Designing a minibinder against Cmr5

The target is the CRISPR type III-B/RAMP module-associated protein Cmr5, from Myxococcota.

Target sequence: MATLDQERAALAHRHVASFLEKDEGARKKYATMVHKLPALITSAGLCQALHFVQSRGNEDQKELLDHLAKQLRRVDDEIRDADALLKKVREAKLTTYLRLTHEATLCASWYRRMVQGVLKIDHADADRGNET

Starting binder sequence: SRLDLIQGLEDNVAEVMKTASKDQKAALRLTKPVAEKLKKGIATEEQVDGVGEKLDKNGLVAIKDHLYNVVYKILNQ

Predicted structure:
């Protein structure tokens, strides 16, 4: 039986690896948003962090919302896609909101690890590549 | 710390109070008893949810989000 952390890692690996088929610009933009996500959650909270991704991200960066939606179904199975995730974080009662925040934080760490390990893009590389 | 997190919320409430409508001010005042209970570690989820609902109904979503995120940080220290 896989642990929850193993499930987080496996999905994160699959999602991040899907960017190997995309051009370098797309990979760098996605990686940039992945690297920002933990700090966004910590500083602004979950609801604002996810709406930042929606409002400021390009199409490659917005895929992160679909990726997180797949992870966060573990907390609430009504979260079927990015739109449902955004709605849930606006509307959830405290207990669900706290669980979503914790889960998103754990998942964000795995996406950063996978961006570094699979795409070979760390925080410094993402900053340089974002110039294009 | 718990006290610093709650002070940040109280500061945000005070700032929003300056331009709040009458109904919004009434909702914002509900944050004080919850903040005091959070300082003592005795706030319940039902109490926080109740205040969050009033804040949401009065268009104070940013304060609701701040309150919920303060609760999260307190519980995960």
């Amino acid at each position: 039986m896989a642990t929850l952390d193993q499930e987080r890692a496996a999905l994160a690996h699959r999602h991040v690896a899907s960017f190997l088929e995309k051009d370098e610009g797309a990979r760098k933009k996605y990686a940039t948003m992945v690297h920002k996500l933990p700090a966004l959650i910590t500083s602004a909270g979950l609801c604002q962090a996810l709406h930042f991704v929606q409002s400021r991200g390009n199409e490659d960066q917005k895929e992160l919302l679909d990726h997180l939606a797949k992870q966060l179904r573990r907390v609430d199975d009504e979260i079927r896609d990015a739109d449902a995730l955004l709605k849930k974080v606006r509307e959830a009662k405290l207990t669900t909101y706290l669980r979503l925040t914790h889960e998103a934080t754990l998942c964000a760490s795995w996406y950063r690890r996978m961006v570094q390990g699979v795409l070979k893009i760390d925080h410094a590389d993402a900053d340089r590549g974002n110039e294009t | 710390s718990r006290l610093d997190l709650i002070q940040g919320l109280e500061d945000n409430v005070a700032e929003v109070m300056k331009t709040a409508s009458k109904d919004q001010k009434a909702a914002l005042r509900l944050t004080k008893p919850v903040a005091e209970k959070l300082k003592k570690g005795i706030a319940t989820e039902e109490q926080v949810d109740g205040v969050g609902e009033k804040l949401d109904k009065n268009g104070l979503v940013a304060i609701k989000d701040h309150l919920y995120n303060v609760v999260y940080k307190i519980l995960n220290q």

All structures and binding effects described here are predicted by computer rather than measured in a lab.

The first mutant changes the binder's aspartate 49 and asparagine 69 to glycine. Computed binding drops sharply, so the starting design remains the parent. In that design, Asp49 hydrogen-bonds to the backbone of the target's Leu94, while Asn69 rests against the target's Gly45 and hydrogen-bonds to its Tyr97. The mutant cannot be placed reliably on the target. Glycine removes both side chains and can loosen helices, and either effect could contribute.

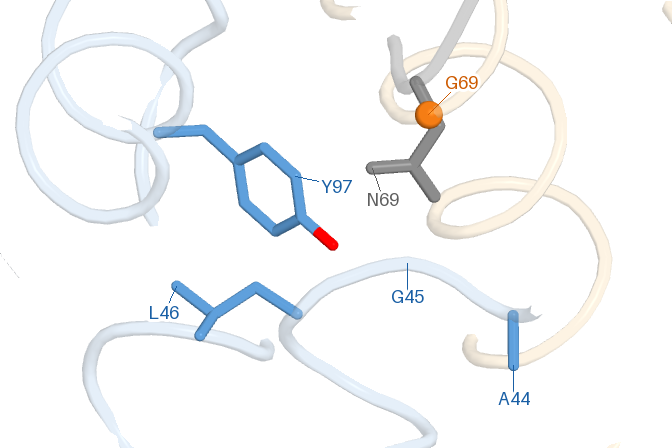
Asparagine 69 to glycine near the target's Gly45 and Tyr97, with the old side chain in gray, the new residue in orange and target residues in blue. Each close-up shows one of several predicted models, with close polar atoms joined by dashes; the text counts only contacts that most of the models share.

Next, aspartate 65 becomes tyrosine and valine 71 becomes isoleucine. This mutant ranks higher and becomes the parent. Tyr65 keeps the aspartate's contact with the target's Cys47 and also reaches its Arg90, hydrogen-bonding to the backbone. Ile71 sits against the target's Leu94 and Leu98, as valine did, with a little more nonpolar bulk. Either replacement could account for the gain.

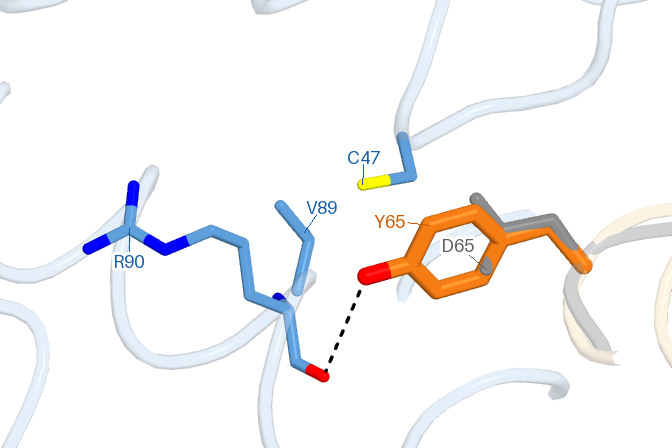
Aspartate 65 to tyrosine, beside the target's Cys47, Val89 and Arg90.

Changing lysine 64 to glutamine and asparagine 69 to threonine is predicted to be very harmful, and the parent stays. Gln64 loses the lysine's hydrogen bond to the backbone of the target's Arg90. Thr69 only grazes the target's Thr42 and Gly45, giving up the asparagine's hydrogen bonds to Tyr97 and the Ala44 backbone. Both new side chains may lack the reach to meet these partners.

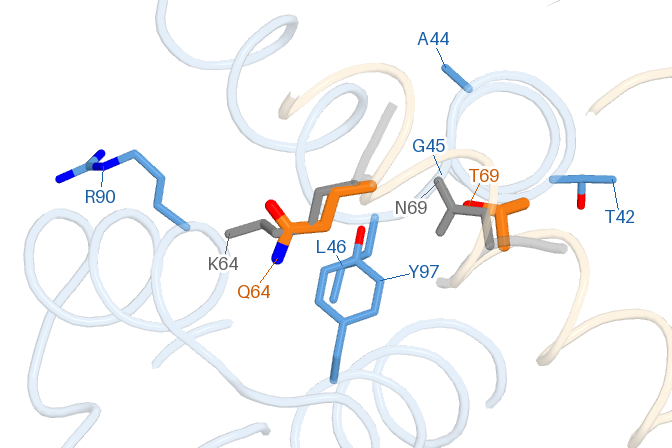
Asparagine 69 to threonine and lysine 64 to glutamine, with the target's Ala44, Gly45, Arg90 and Tyr97.

Another mutant combines lysine 32 to glutamine, aspartate 56 to tyrosine and tyrosine 68 to phenylalanine. Computed binding goes up, and all three replacements carry forward. Phe68 keeps the old ring's contacts with the target's Leu94 and Tyr97 and adds Lys93, so the hydroxyl appears dispensable. Tyr56 brushes the target's Arg90 and Glu91, where aspartate brushed only Arg90. Position 32 has no lasting contact in either form. The gain cannot be assigned to any one replacement.

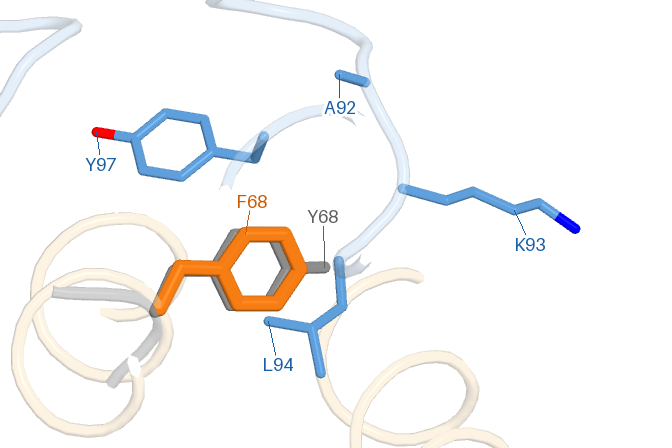
Tyrosine 68 to phenylalanine, among the target's Lys93, Leu94 and Tyr97.

With valine 48 changed to phenylalanine and lysine 64 to methionine, the design is predicted to bind far worse, and neither is kept. Phe48 touches the target's Leu94 just as valine did, finding no new partner. Met64 cannot make the lysine's hydrogen bonds to the target backbone at Arg90 and Ala92. Elsewhere, the binder's Asp49 loses its contact with Lys93 on the target, and Asn69 its bond to Ala44. Losing the lysine's amino group is a plausible cause, though the bulky ring may also disturb the fit.

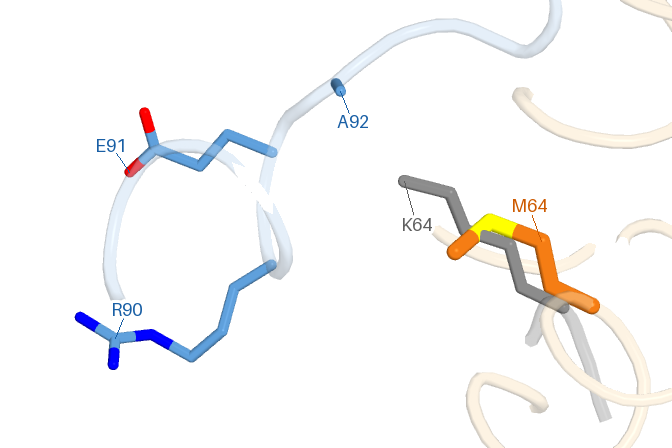
Lysine 64 to methionine, near the target's Arg90, Glu91 and Ala92.

Phenylalanine 68 to serine, tyrosine 72 to phenylalanine and lysine 73 to glutamate come together next. The mutant ranks far lower and is dropped. It has no dependable bound structure, so only the parent offers clues. Serine removes the ring that lies against the target's Leu94 and Tyr97, Phe72 lacks the hydroxyl that bonds to the target's His102, and glutamate cannot donate the lysine's hydrogen bond to the target backbone at Thr42. Any of these losses could matter.

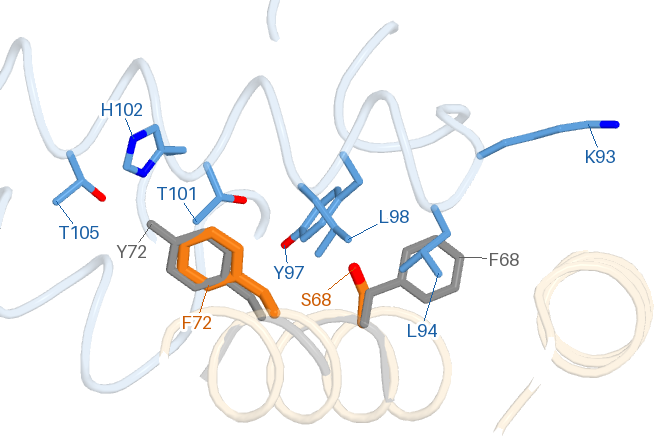
Tyrosine 72 to phenylalanine and phenylalanine 68 to serine, overlaid on the parent's pose beside the target's Leu94, Tyr97, Leu98 and His102.

On its own, tyrosine 72 to leucine lowers computed binding, so the tyrosine stays. Leucine still meets the target's Leu98 and Thr101, but neither touches nor hydrogen-bonds to His102. The binder's Ile71 and Lys73 also lose their respective contacts with Leu98 and Thr42, although its Tyr56 settles closer to the target's Arg90 and Glu91. Nonpolar bulk alone seems insufficient here, where tyrosine offers both a long ring and a polar tip.

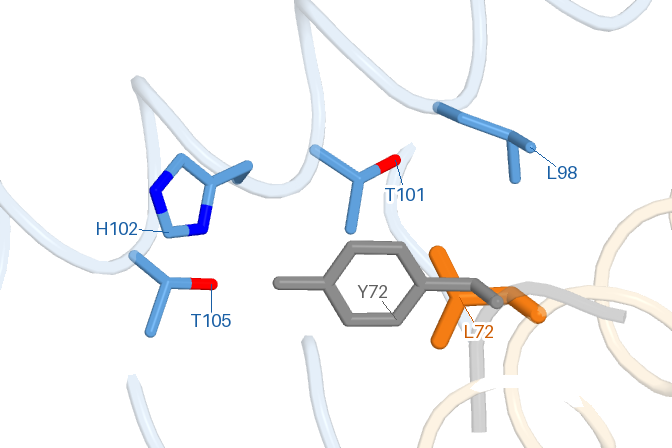
Tyrosine 72 to leucine, facing the target's Leu98, Thr101, His102 and Thr105.

Aspartate 49 to leucine is predicted to do great harm and is not kept. In the parent, Asp49 lies against the target's Lys93 and hydrogen-bonds to the backbone of Leu94, whereas the mutant's placement is uncertain. Leu94 lies at the start of a target helix, where exposed backbone NH groups typically welcome a carboxylate. Leucine is similar in size to aspartate but its side chain accepts no hydrogen bond, which probably explains the loss.

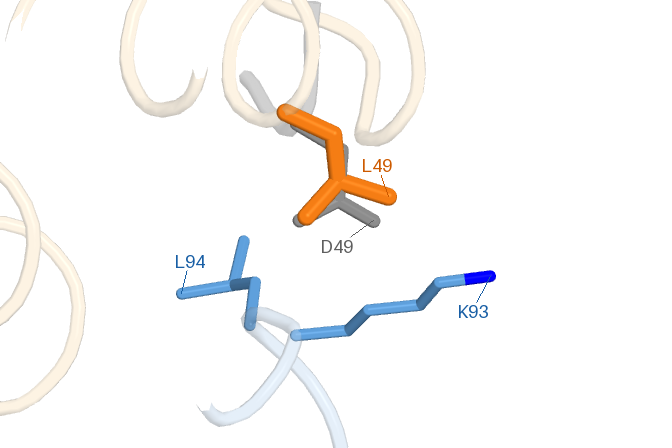
Aspartate 49 to leucine, next to the target's Lys93 and Leu94.

The next mutant pairs glutamate 45 to glutamine with isoleucine 71 to arginine. Computed binding falls steeply, leaving the parent in place. There, Glu45 hydrogen-bonds to the target's Thr95, and Ile71 lies against its Leu94 and Leu98. No convincing complex emerges for the mutant. A charged arginine is likely a poor match for those leucines, but the loss of charge at position 45 may also count.

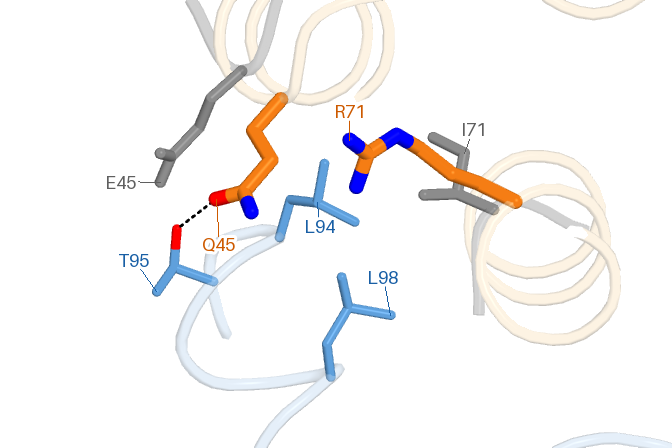
Isoleucine 71 to arginine and glutamate 45 to glutamine, around the target's Leu94, Thr95 and Leu98.

Changing phenylalanine 68 to aspartate and asparagine 69 to tryptophan gives a mutant that ranks much lower and is set aside. Both original residues contact the target's Tyr97, and how the mutant would sit is unclear. Aspartate presumably puts a charge against a largely nonpolar surface, while tryptophan may be too large for the space beside the target's Ala44 and Gly45.

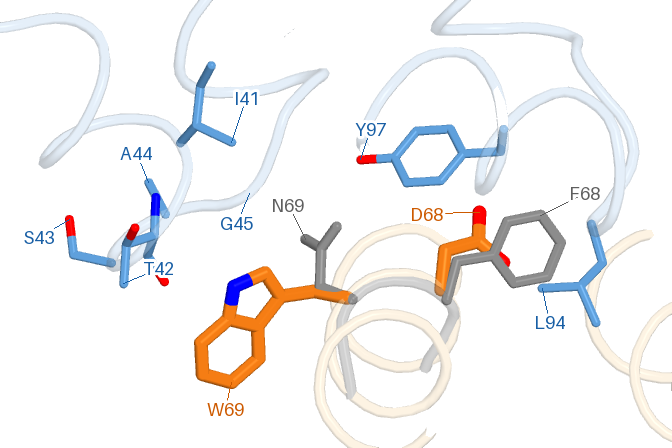
Asparagine 69 to tryptophan and phenylalanine 68 to aspartate, overlaid on the parent's pose near the target's Ala44, Gly45, Leu94 and Tyr97.

Tyrosine 65 to aspartate restores the starting residue. The mutant is predicted to bind better and becomes the parent. Asp65 still touches the target's Cys47 but gives up Arg90, which the binder's Tyr56 now lies against. The binder's Ile71 also slips away from the target's Leu98. These contacts do not clearly explain the gain, though the two tyrosines may have competed for Arg90. The result hints that Ile71 drove the earlier improvement when it arrived with Tyr65, but the surrounding sequence has changed since then.

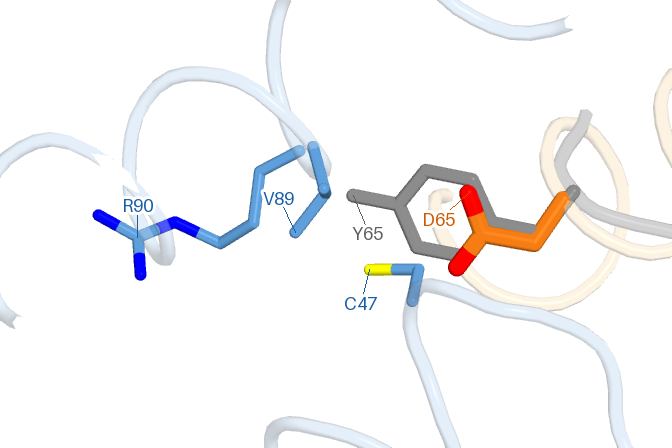
Tyrosine 65 to aspartate, beside the target's Cys47, Val89 and Arg90.

Aspartate 49 to glutamate, phenylalanine 68 to leucine and tyrosine 72 to isoleucine together send computed binding far down, and none carries forward. The mutant lacks a trustworthy bound structure. Glutamate keeps the charge but may overshoot the target's Leu94 backbone, and the aliphatic side chains may not cover its Tyr97 and His102 as the rings do. Preserving charge and broad hydrophobic character is apparently not enough.

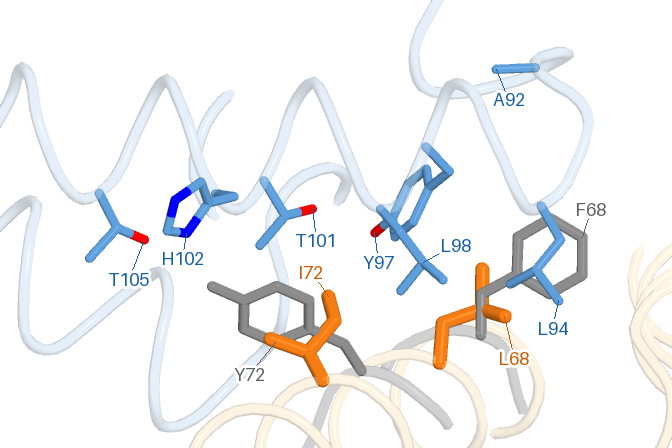
Phenylalanine 68 to leucine and tyrosine 72 to isoleucine, with the target's Leu94, Tyr97, Leu98 and His102.

Isoleucine 74 to methionine is predicted to be harmless but no real help, so the parent stays. Neither side chain holds a contact with the target. New hydrogen bonds appear elsewhere, from the binder's Lys64 to the target's Ala92 and from the binder's Asp65 to the target's Gln48 and Tyr97. Extra bonds in a model do not always mean a higher rank.

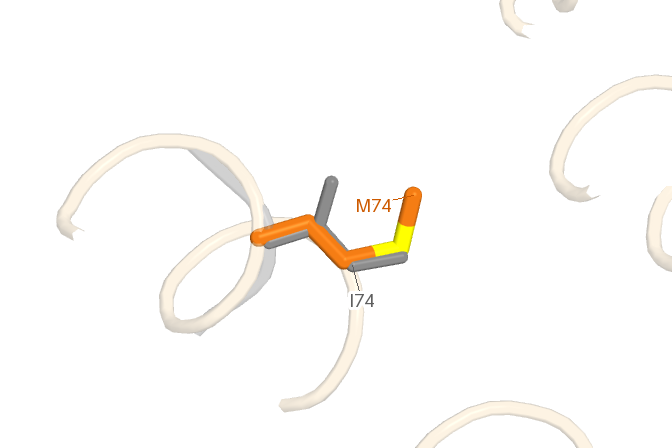
Isoleucine 74 to methionine, with no target residue close enough to draw.

Serine 21 to threonine leaves computed binding about level and is not adopted. The position lies in a binder loop and does not engage the target in either form, so the added methyl group probably has little to act on.

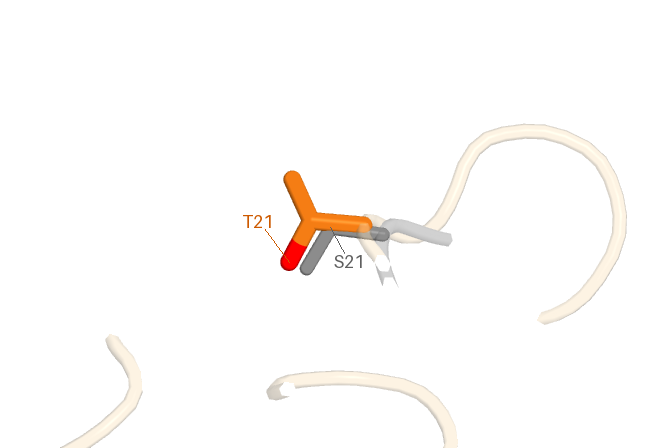
Serine 21 to threonine, with no target residue in range.

A mutant with asparagine 12 changed to histidine and proline 33 to alanine ranks about the same as the parent, which is retained. These positions, in the binder's first and second helices, make no persistent target contact before or after, which likely explains the tolerance.

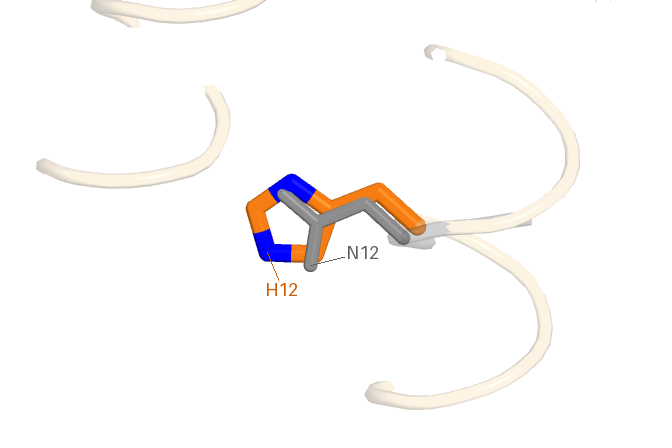
Asparagine 12 to histidine, with no target residue near enough to show.

Arginine 2 to serine is predicted to make little difference, and the parent stands. Neither residue engages the target from this spot in the binder's first helix, so the positive charge seems unimportant to the interface.

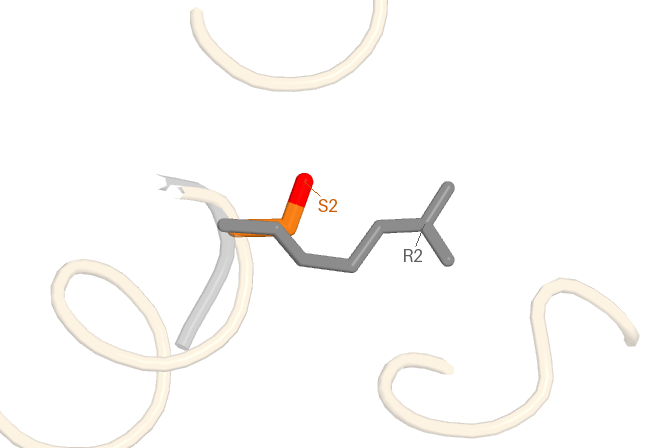
Arginine 2 to serine, with no target residue nearby.

The best design overall carries lysine 32 to glutamine, aspartate 56 to tyrosine, tyrosine 68 to phenylalanine and valine 71 to isoleucine. It ranks far higher than the start, and its interface is predicted with confidence.

Final binder sequence: SRLDLIQGLEDNVAEVMKTASKDQKAALRLTQPVAEKLKKGIATEEQVDGVGEKLYKNGLVAIKDHLFNVIYKILNQ

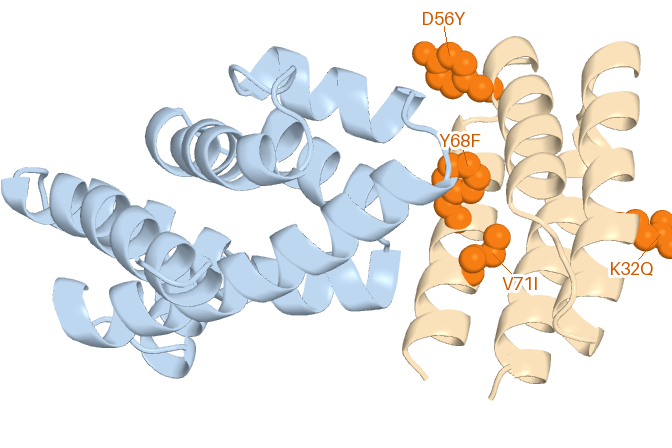
The whole final complex, with the target in pale blue, the binder in pale orange and side chains that differ from the start as orange spheres.

The predictions favor a binder whose third and fourth helices cover the target's nonpolar patch at Leu94, Tyr97 and Leu98. That means compact nonpolar side chains at binder positions 48 and 71, an aromatic ring at 68, and a tyrosine at 72 that reaches the target's His102. At the edge, the binder's Tyr56 lies against the target's Arg90 and hydrogen-bonds to Glu91, and with it present, aspartate is preferred over tyrosine at binder position 65.

Around that patch, the predictions favor polar side chains of suitable length. The binder's Asp49, Lys64 and Lys73 bond to the target backbone at Leu94, Arg90 and Thr42 respectively, while its Asn69 and Glu45 bond to the target's Tyr97 and Thr95. The case is clearest for Asp49 and Tyr72, each replaced alone, while most other preferences are inferred from combined replacements. The changes to avoid are stripping these hydrogen-bonding groups, giving up the rings at 68 and 72, putting charge at 68 or 71, and crowding 48 or 69 with large aromatics. The replacements tried away from the interface do little to computed binding.